Engineer: A lysine sits on a short helix of the target, with loops making up the rest of the site. The protein is a bacterial transglycosylase SLT domain-containing protein, possibly just one domain of it, and the design is an 89-residue minibinder.

Target: MLRPQRALVPVFFALISLDLSAQQVSDISPHLRQALKQAIAEASSFSDRFDAEVWLIDMSGRIAHMVSDKLERIQILRAAHAHATAHKLPVDVVLGLIETESHFNRFALSGAGAQGLMQIMPFWKLEIGRPMDNLIDIDTNIRYGCTILKHYLNRENGDMVKALARYNGSRGKTIYPNKVLTNRSRYQ

Starting binder: MKKYKFKFRPIKYSSGDKEYGDFILILKDGDKKRGAVMPFPPEDLPKIEKLAEIIKTSPELQEKFKKKFGNPDAFQKFFQELVEEALKQ

Folding the sequences together gives this model.
Amino acid sequence: MLRPQRALVPVFFALISLDLSAQQVSDISPHLRQALKQAIAEASSFSDRFDAEVWLIDMSGRIAHMVSDKLERIQILRAAHAHATAHKLPVDVVLGLIETESHFNRFALSGAGAQGLMQIMPFWKLEIGRPMDNLIDIDTNIRYGCTILKHYLNRENGDMVKALARYNGSRGKTIYPNKVLTNRSRYQ
Amino acid sequence: MKKYKFKFRPIKYSSGDKEYGDFILILKDGDKKRGAVMPFPPEDLPKIEKLAEIIKTSPELQEKFKKKFGNPDAFQKFFQELVEEALKQ
């Protein structure tokens, strides 16, 4: 968890919440307002909401050179945090995987048909989802990728290096896992 | 490269006895790419292939995609609207 211990700034968070309540809502774009509401709603406590906001701002800055749109950065980071957490995956590994697979380009398409942020092959829609799922949708793509990575992690008894090798089809090799784990360090 | 290049990939994929399709559009501007994807039922492949030909032969439609190259969400939404309309035929 990327939480500063002393960085509880209840007054700061309360002032932001107060500023956004009645008088500021009309001045915020609908997309930014939606992203903020979703990030806040996913916090399980007031302290968790501060931690979520701090983490989102920090990671948004770290990926800005790959994703220029701030609302898109928030959408990607929120989805990565939510789905990695739900699958008990390290969030920094998932962010490293996204960077390795697509450089955070949600519209990445490979010659083999791999799609989006985590480069999901469409046959996975028939294995773990629905054919009508759109794999360039941010939340959908990351949900698939975390589900697949968790599946391989379970098959490899918690060995992340071996799970990552399976993820990209390079079982028994370490080149791809090492690349992901190197990229992971940017999100620690 | 100044000229945009359109590539269309209607693909079918399967797992066991299940089958579905993805209609993929890639627009290239030199080294830069923009992509859009719409899923389709396998029985609609002929409609998808017809739409691909319509876009390939319509400078007006191509220009609308080019104008949206810098806006990925608008690019995807326009493609989605075209596919949805084609599937109604």

How do they meet?

Analyst: Every structure and outcome here is computed, and none is measured. That lysine, target Lys125, forms a salt bridge with binder Asp22. Three binder strands lie across the site, covering hydrophobic target residues such as Leu109, Leu126 and Ile136.

Engineer: Binder Lys56, in the first helix, has no lasting contact with the target. What does K56L do?

Analyst: The prediction is level, so the starting design remains the running best. Leucine finds no partner either, which probably explains it.

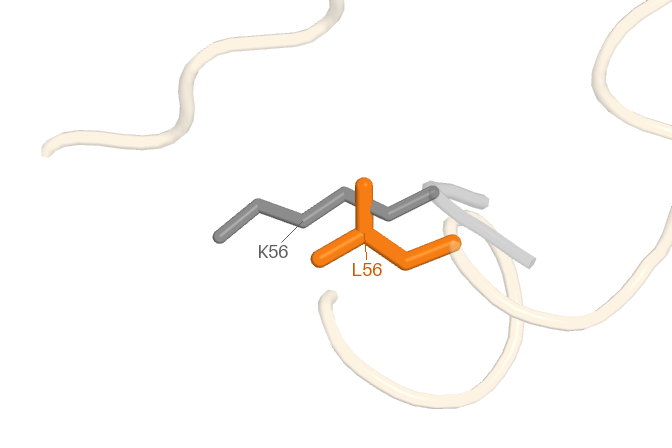
K56L, with the old side chain gray and the new one orange; target residues, blue in close-ups, are too distant to appear here. Only one of the repeated predictions is pictured each time, with dashes for its possible hydrogen bonds; some don't hold up in repeat predictions, and the text doesn't count them.

Engineer: And P39T? Binder Pro39, on the third strand, rests against target Met132.

Analyst: It comes out ahead and becomes the running best. Threonine keeps that contact, adds target Pro131, and hydrogen-bonds to the Pro131 backbone and to Lys125. The likely benefit is polar bonding that proline's ring cannot offer.

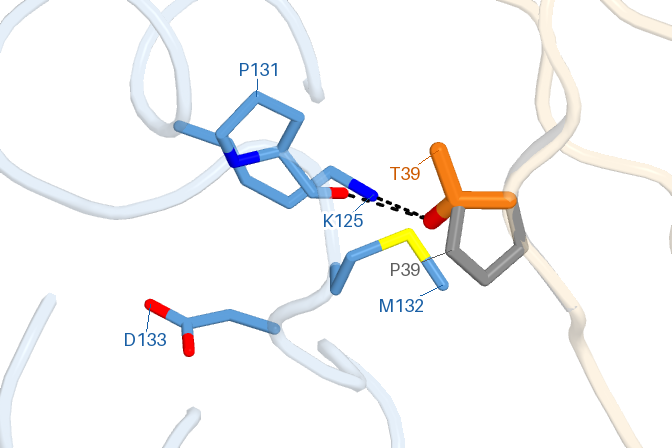
P39T by target Lys125, Pro131 and Met132, with the old binder overlaid on the new pose.

Engineer: On the same strand, binder Arg34 lies against target Phe107, and binder Val37 against target Ile136. How does R34V+V37Y fare?

Analyst: The pair moves ahead in the prediction, and both are carried forward. Val34 only grazes Phe107. Tyr37 lies along target Asp133 through Ile136 and hydrogen-bonds to Gln115, Lys125 and the Asp133 backbone. Binder Ile26 also reaches Phe107. With two substitutions at once, neither can take the credit.

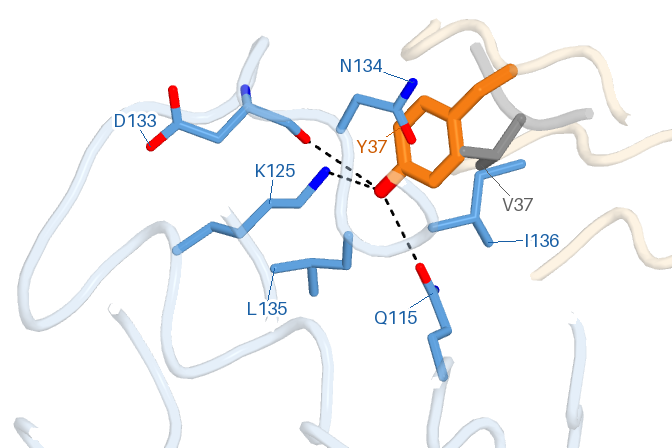
V37Y among target Gln115, Lys125 and Asp133 through Ile136.

Engineer: Binder Ser15, on the first strand, touches target Leu126 and hydrogen-bonds to Glu127. What about S15E?

Analyst: That variant falls far behind. Glutamate still touches both, but loses the hydrogen bond and puts a negative charge beside Glu127. Repulsion is the likely cost.

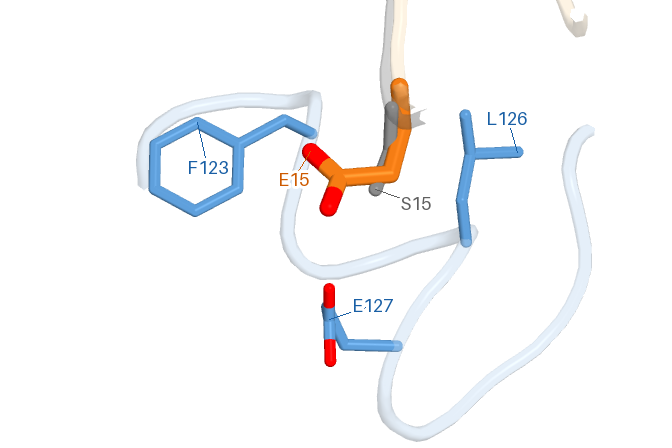
S15E beside target Phe123, Leu126 and Glu127.

Engineer: Besides its salt bridge, binder Asp22 on the second strand hydrogen-bonds to target Gln115. Binder Gly35, on the third, skims target Phe107 and Ile136. What happens with D22Q+G35I?

Analyst: It comes out far behind, with no reliable placement from which to read contacts. Lost charge or added bulk could be responsible, and this variant cannot separate them.

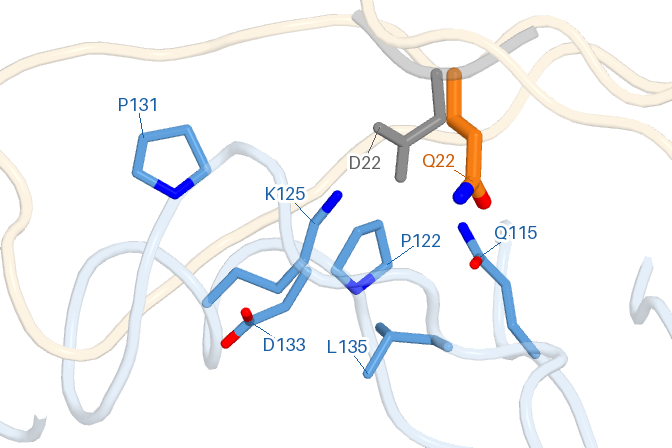
D22Q overlaid on the earlier pose, near target Gln115, Pro122 and Lys125.

Engineer: Take D31S+V34Y. Binder Asp31 sits in a loop without a steady partner, and Val34 grazes target Phe107.

Analyst: The prediction puts it behind the running best. Ser31 brushes target Ser68, and Tyr34 still hardly meets Phe107. Binder Lys33 gains a hydrogen bond to target Asn105, so the contacts don't explain the decline.

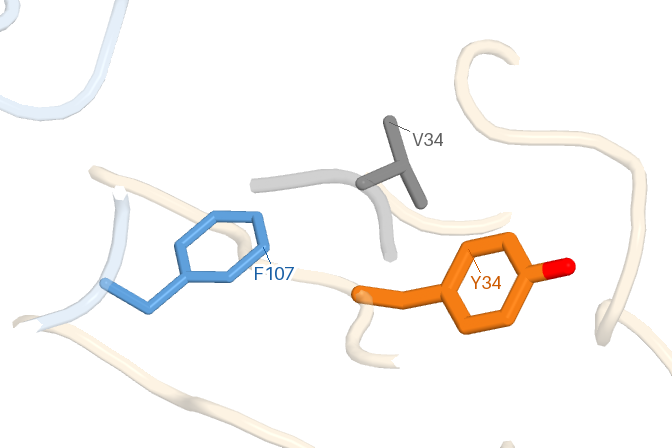
V34Y beside target Phe107.

Engineer: Binder Tyr20, on the second strand, leans on target Leu126 and Pro131. How does Y20W compare?

Analyst: About even, so tyrosine stays. Tryptophan covers the same residues, suggesting that either aromatic ring serves.

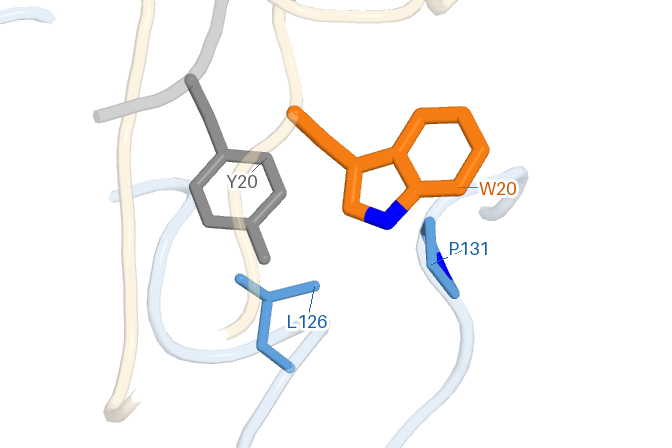
Y20W with target Leu126 and Pro131.

Engineer: What about D22L, replacing the binder aspartate that holds target Gln115 and Lys125?

Analyst: It lands far behind, and its position on the target is uncertain. Leucine is close to aspartate in size, but its side chain can form neither a salt bridge nor a hydrogen bond, which is probably why.

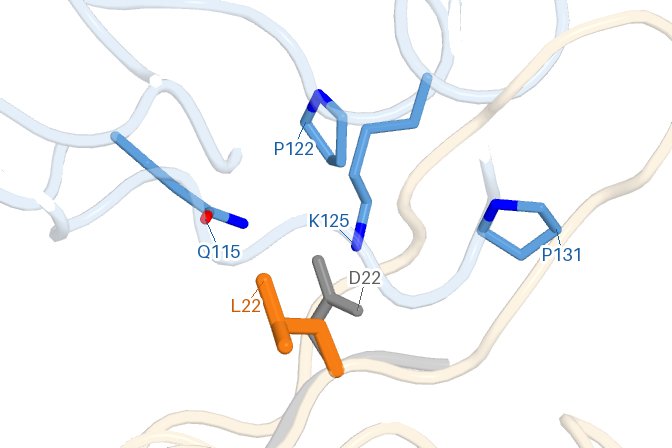
D22L overlaid on the earlier pose, near target Gln115, Pro122, Lys125 and Pro131.

Engineer: Binder Pro10, on the first strand, makes no sustained target contact. What comes of P10I?

Analyst: This one comes out ahead and is the new running best. Ile10 has no steady contact either, but neighbouring Ile11 now meets target Gly113 and Gln115. Binder Lys33 bonds to target Asn105, while binder Tyr37 loses its bond to the target's Asp133 backbone. Proline fits strands poorly, so removing it may let this one settle.

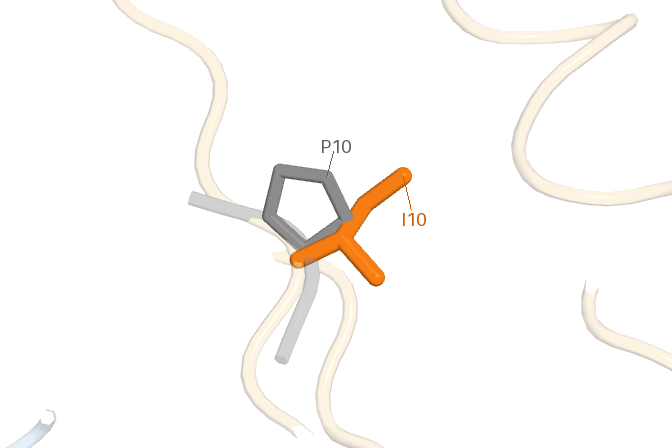
P10I, with no target residue near enough to draw.

Engineer: And D22I, where the binder's aspartate still pairs with target Lys125 and Gln115?

Analyst: Far behind in the prediction, with no trustworthy pose. Isoleucine generally suits strands, so the missing charge and hydrogen bond seem the likelier cause.

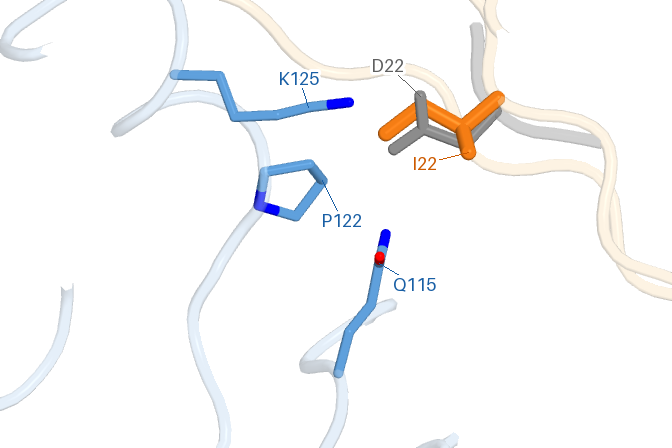
D22I overlaid on the earlier pose, by target Gln115, Pro122 and Lys125.

Engineer: Binder Thr39 bonds to target Lys125 and the Pro131 backbone. What does going back with T39P do?

Analyst: The reversion drops behind, so threonine stays. Proline touches target Pro131 and Met132 but makes neither hydrogen bond, and binder Tyr37 loses target Gln115. That supports the idea that threonine's bonds matter.

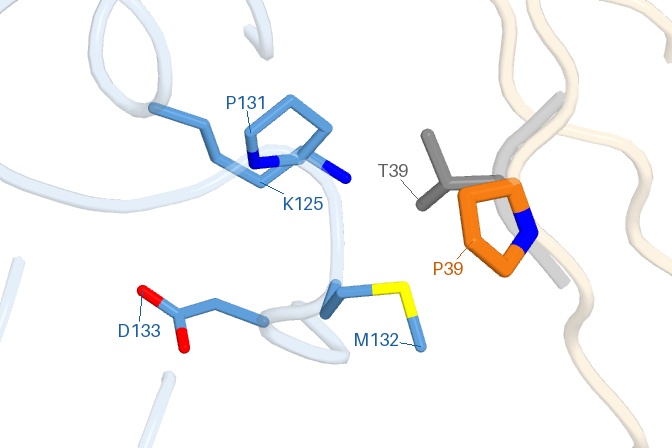
T39P near target Lys125, Pro131 and Met132.

Engineer: Binder Ile24, on the second strand, sits against target Leu109. How about I24H?

Analyst: It trails far behind the running best. Histidine keeps Leu109 and hydrogen-bonds to target Gln115, but the binder shifts. Its Tyr37 trades Gln115 for backbone bonds, and its Lys33 lets go of target Asn105. A polar ring may suit this hydrophobic spot poorly and disturb its neighbours.

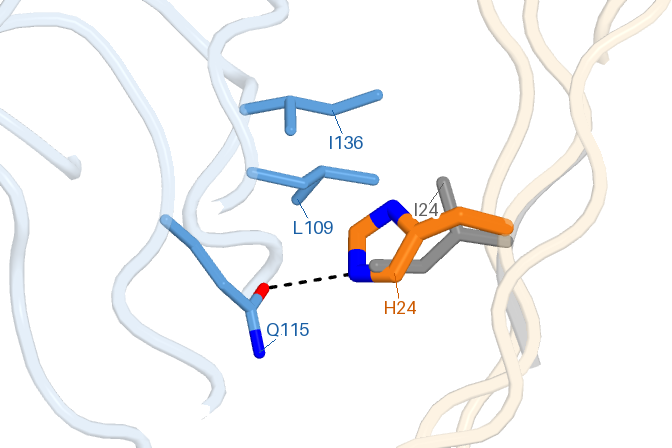
I24H among target Leu109, Gln115 and Ile136.

Engineer: What of K7F? Binder Lys7, on the first strand, has no consistent target partner.

Analyst: The prediction hardly moves, and lysine stays. Phenylalanine forms no steady contact, so its ring apparently adds nothing.

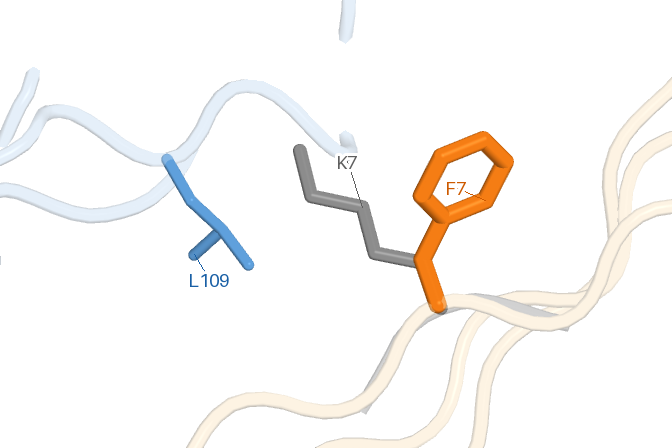
K7F with target Leu109.

Engineer: Binder Lys18, on the second strand, rests on target Leu126. Where does K18E land?

Analyst: Level with the running best, so it isn't kept. Glutamate only brushes Leu126, suggesting that neither this contact nor the charge matters much.

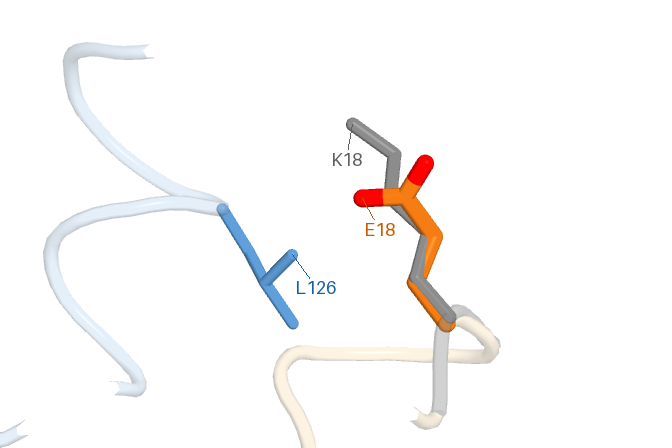
K18E by target Leu126, with the old binder overlaid on the new pose.

Engineer: Binder Tyr37 bonds to target Gln115 and Lys125 and covers Asn134 through Ile136. What does Y37V show?

Analyst: It comes out about even, and tyrosine is retained. Valine touches only Ile136, while other contacts rearrange, with binder Val34 settling on target Phe107. Tyrosine's broad reach therefore looks dispensable here. R34V may have contributed to the earlier gain, but no variant tests it alone.

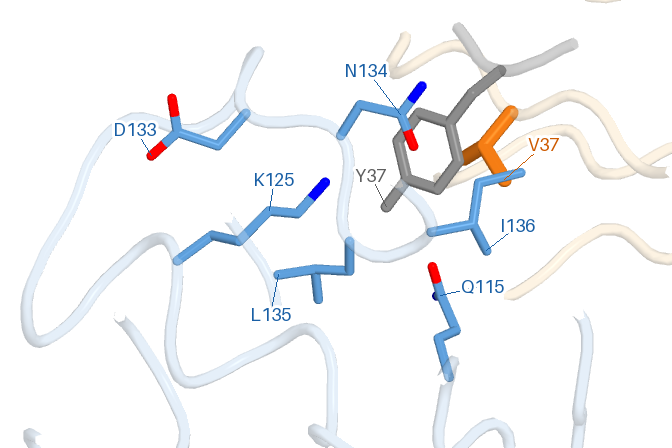
Y37V among target Gln115, Lys125 and Asp133 through Ile136.

Engineer: Binder Ala36, on the third strand, just skims target Ile136. And A36L?

Analyst: The prediction places it far behind. Leucine makes no steady contact, and the binder changes position. The larger side chain may crowd the binder's own fold, though the contacts don't establish that.

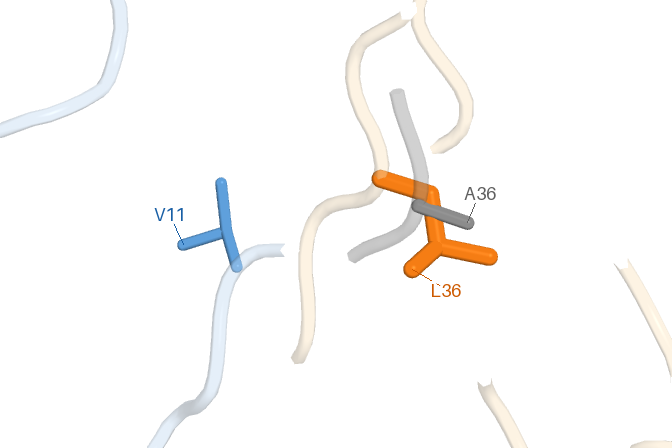
A36L near target Val11, with the old binder overlaid on the new pose.

Engineer: Which design is best overall?

Analyst: The one carrying P10I+R34V+V37Y+P39T. It comes out far ahead of the start, with a confidently predicted interface.

Final binder: MKKYKFKFRIIKYSSGDKEYGDFILILKDGDKKVGAYMTFPPEDLPKIEKLAEIIKTSPELQEKFKKKFGNPDAFQKFFQELVEEALKQ

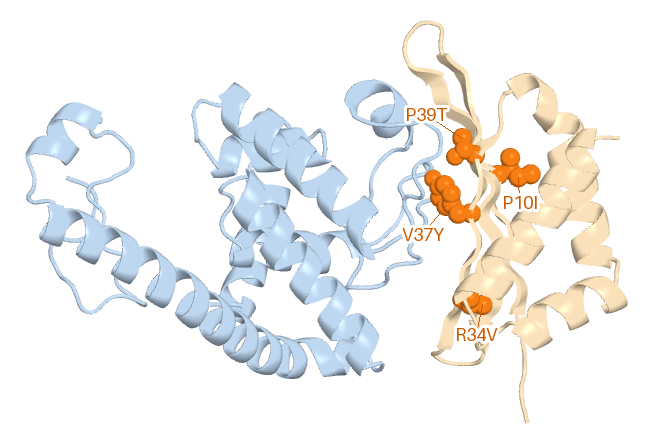
The final complex, with the target pale blue, the binder pale orange and the substituted side chains as orange spheres.

Engineer: So what does this target want from a binder?

Analyst: The predictions favor a polar centre flanked by hydrophobic contacts. Binder Asp22 pairs with target Lys125 and Gln115, and every variant replacing it falls far behind. Small hydroxyl side chains suit binder positions 39, by target Lys125 and Pro131, and 15, by target Glu127. Binder position 24 favors isoleucine against target Leu109, and position 20 takes tyrosine or tryptophan against target Leu126. Binder Tyr13 also bonds to Lys125, though no variant tests it.

Within the binder, isoleucine is favored over proline at 10, position 37 accepts tyrosine or valine, and 7, 18 and 56 tolerate the substitutions tried. The predictions argue against an uncharged residue at 22, glutamate at 15, histidine at 24, leucine's bulk at 36 and proline at 39.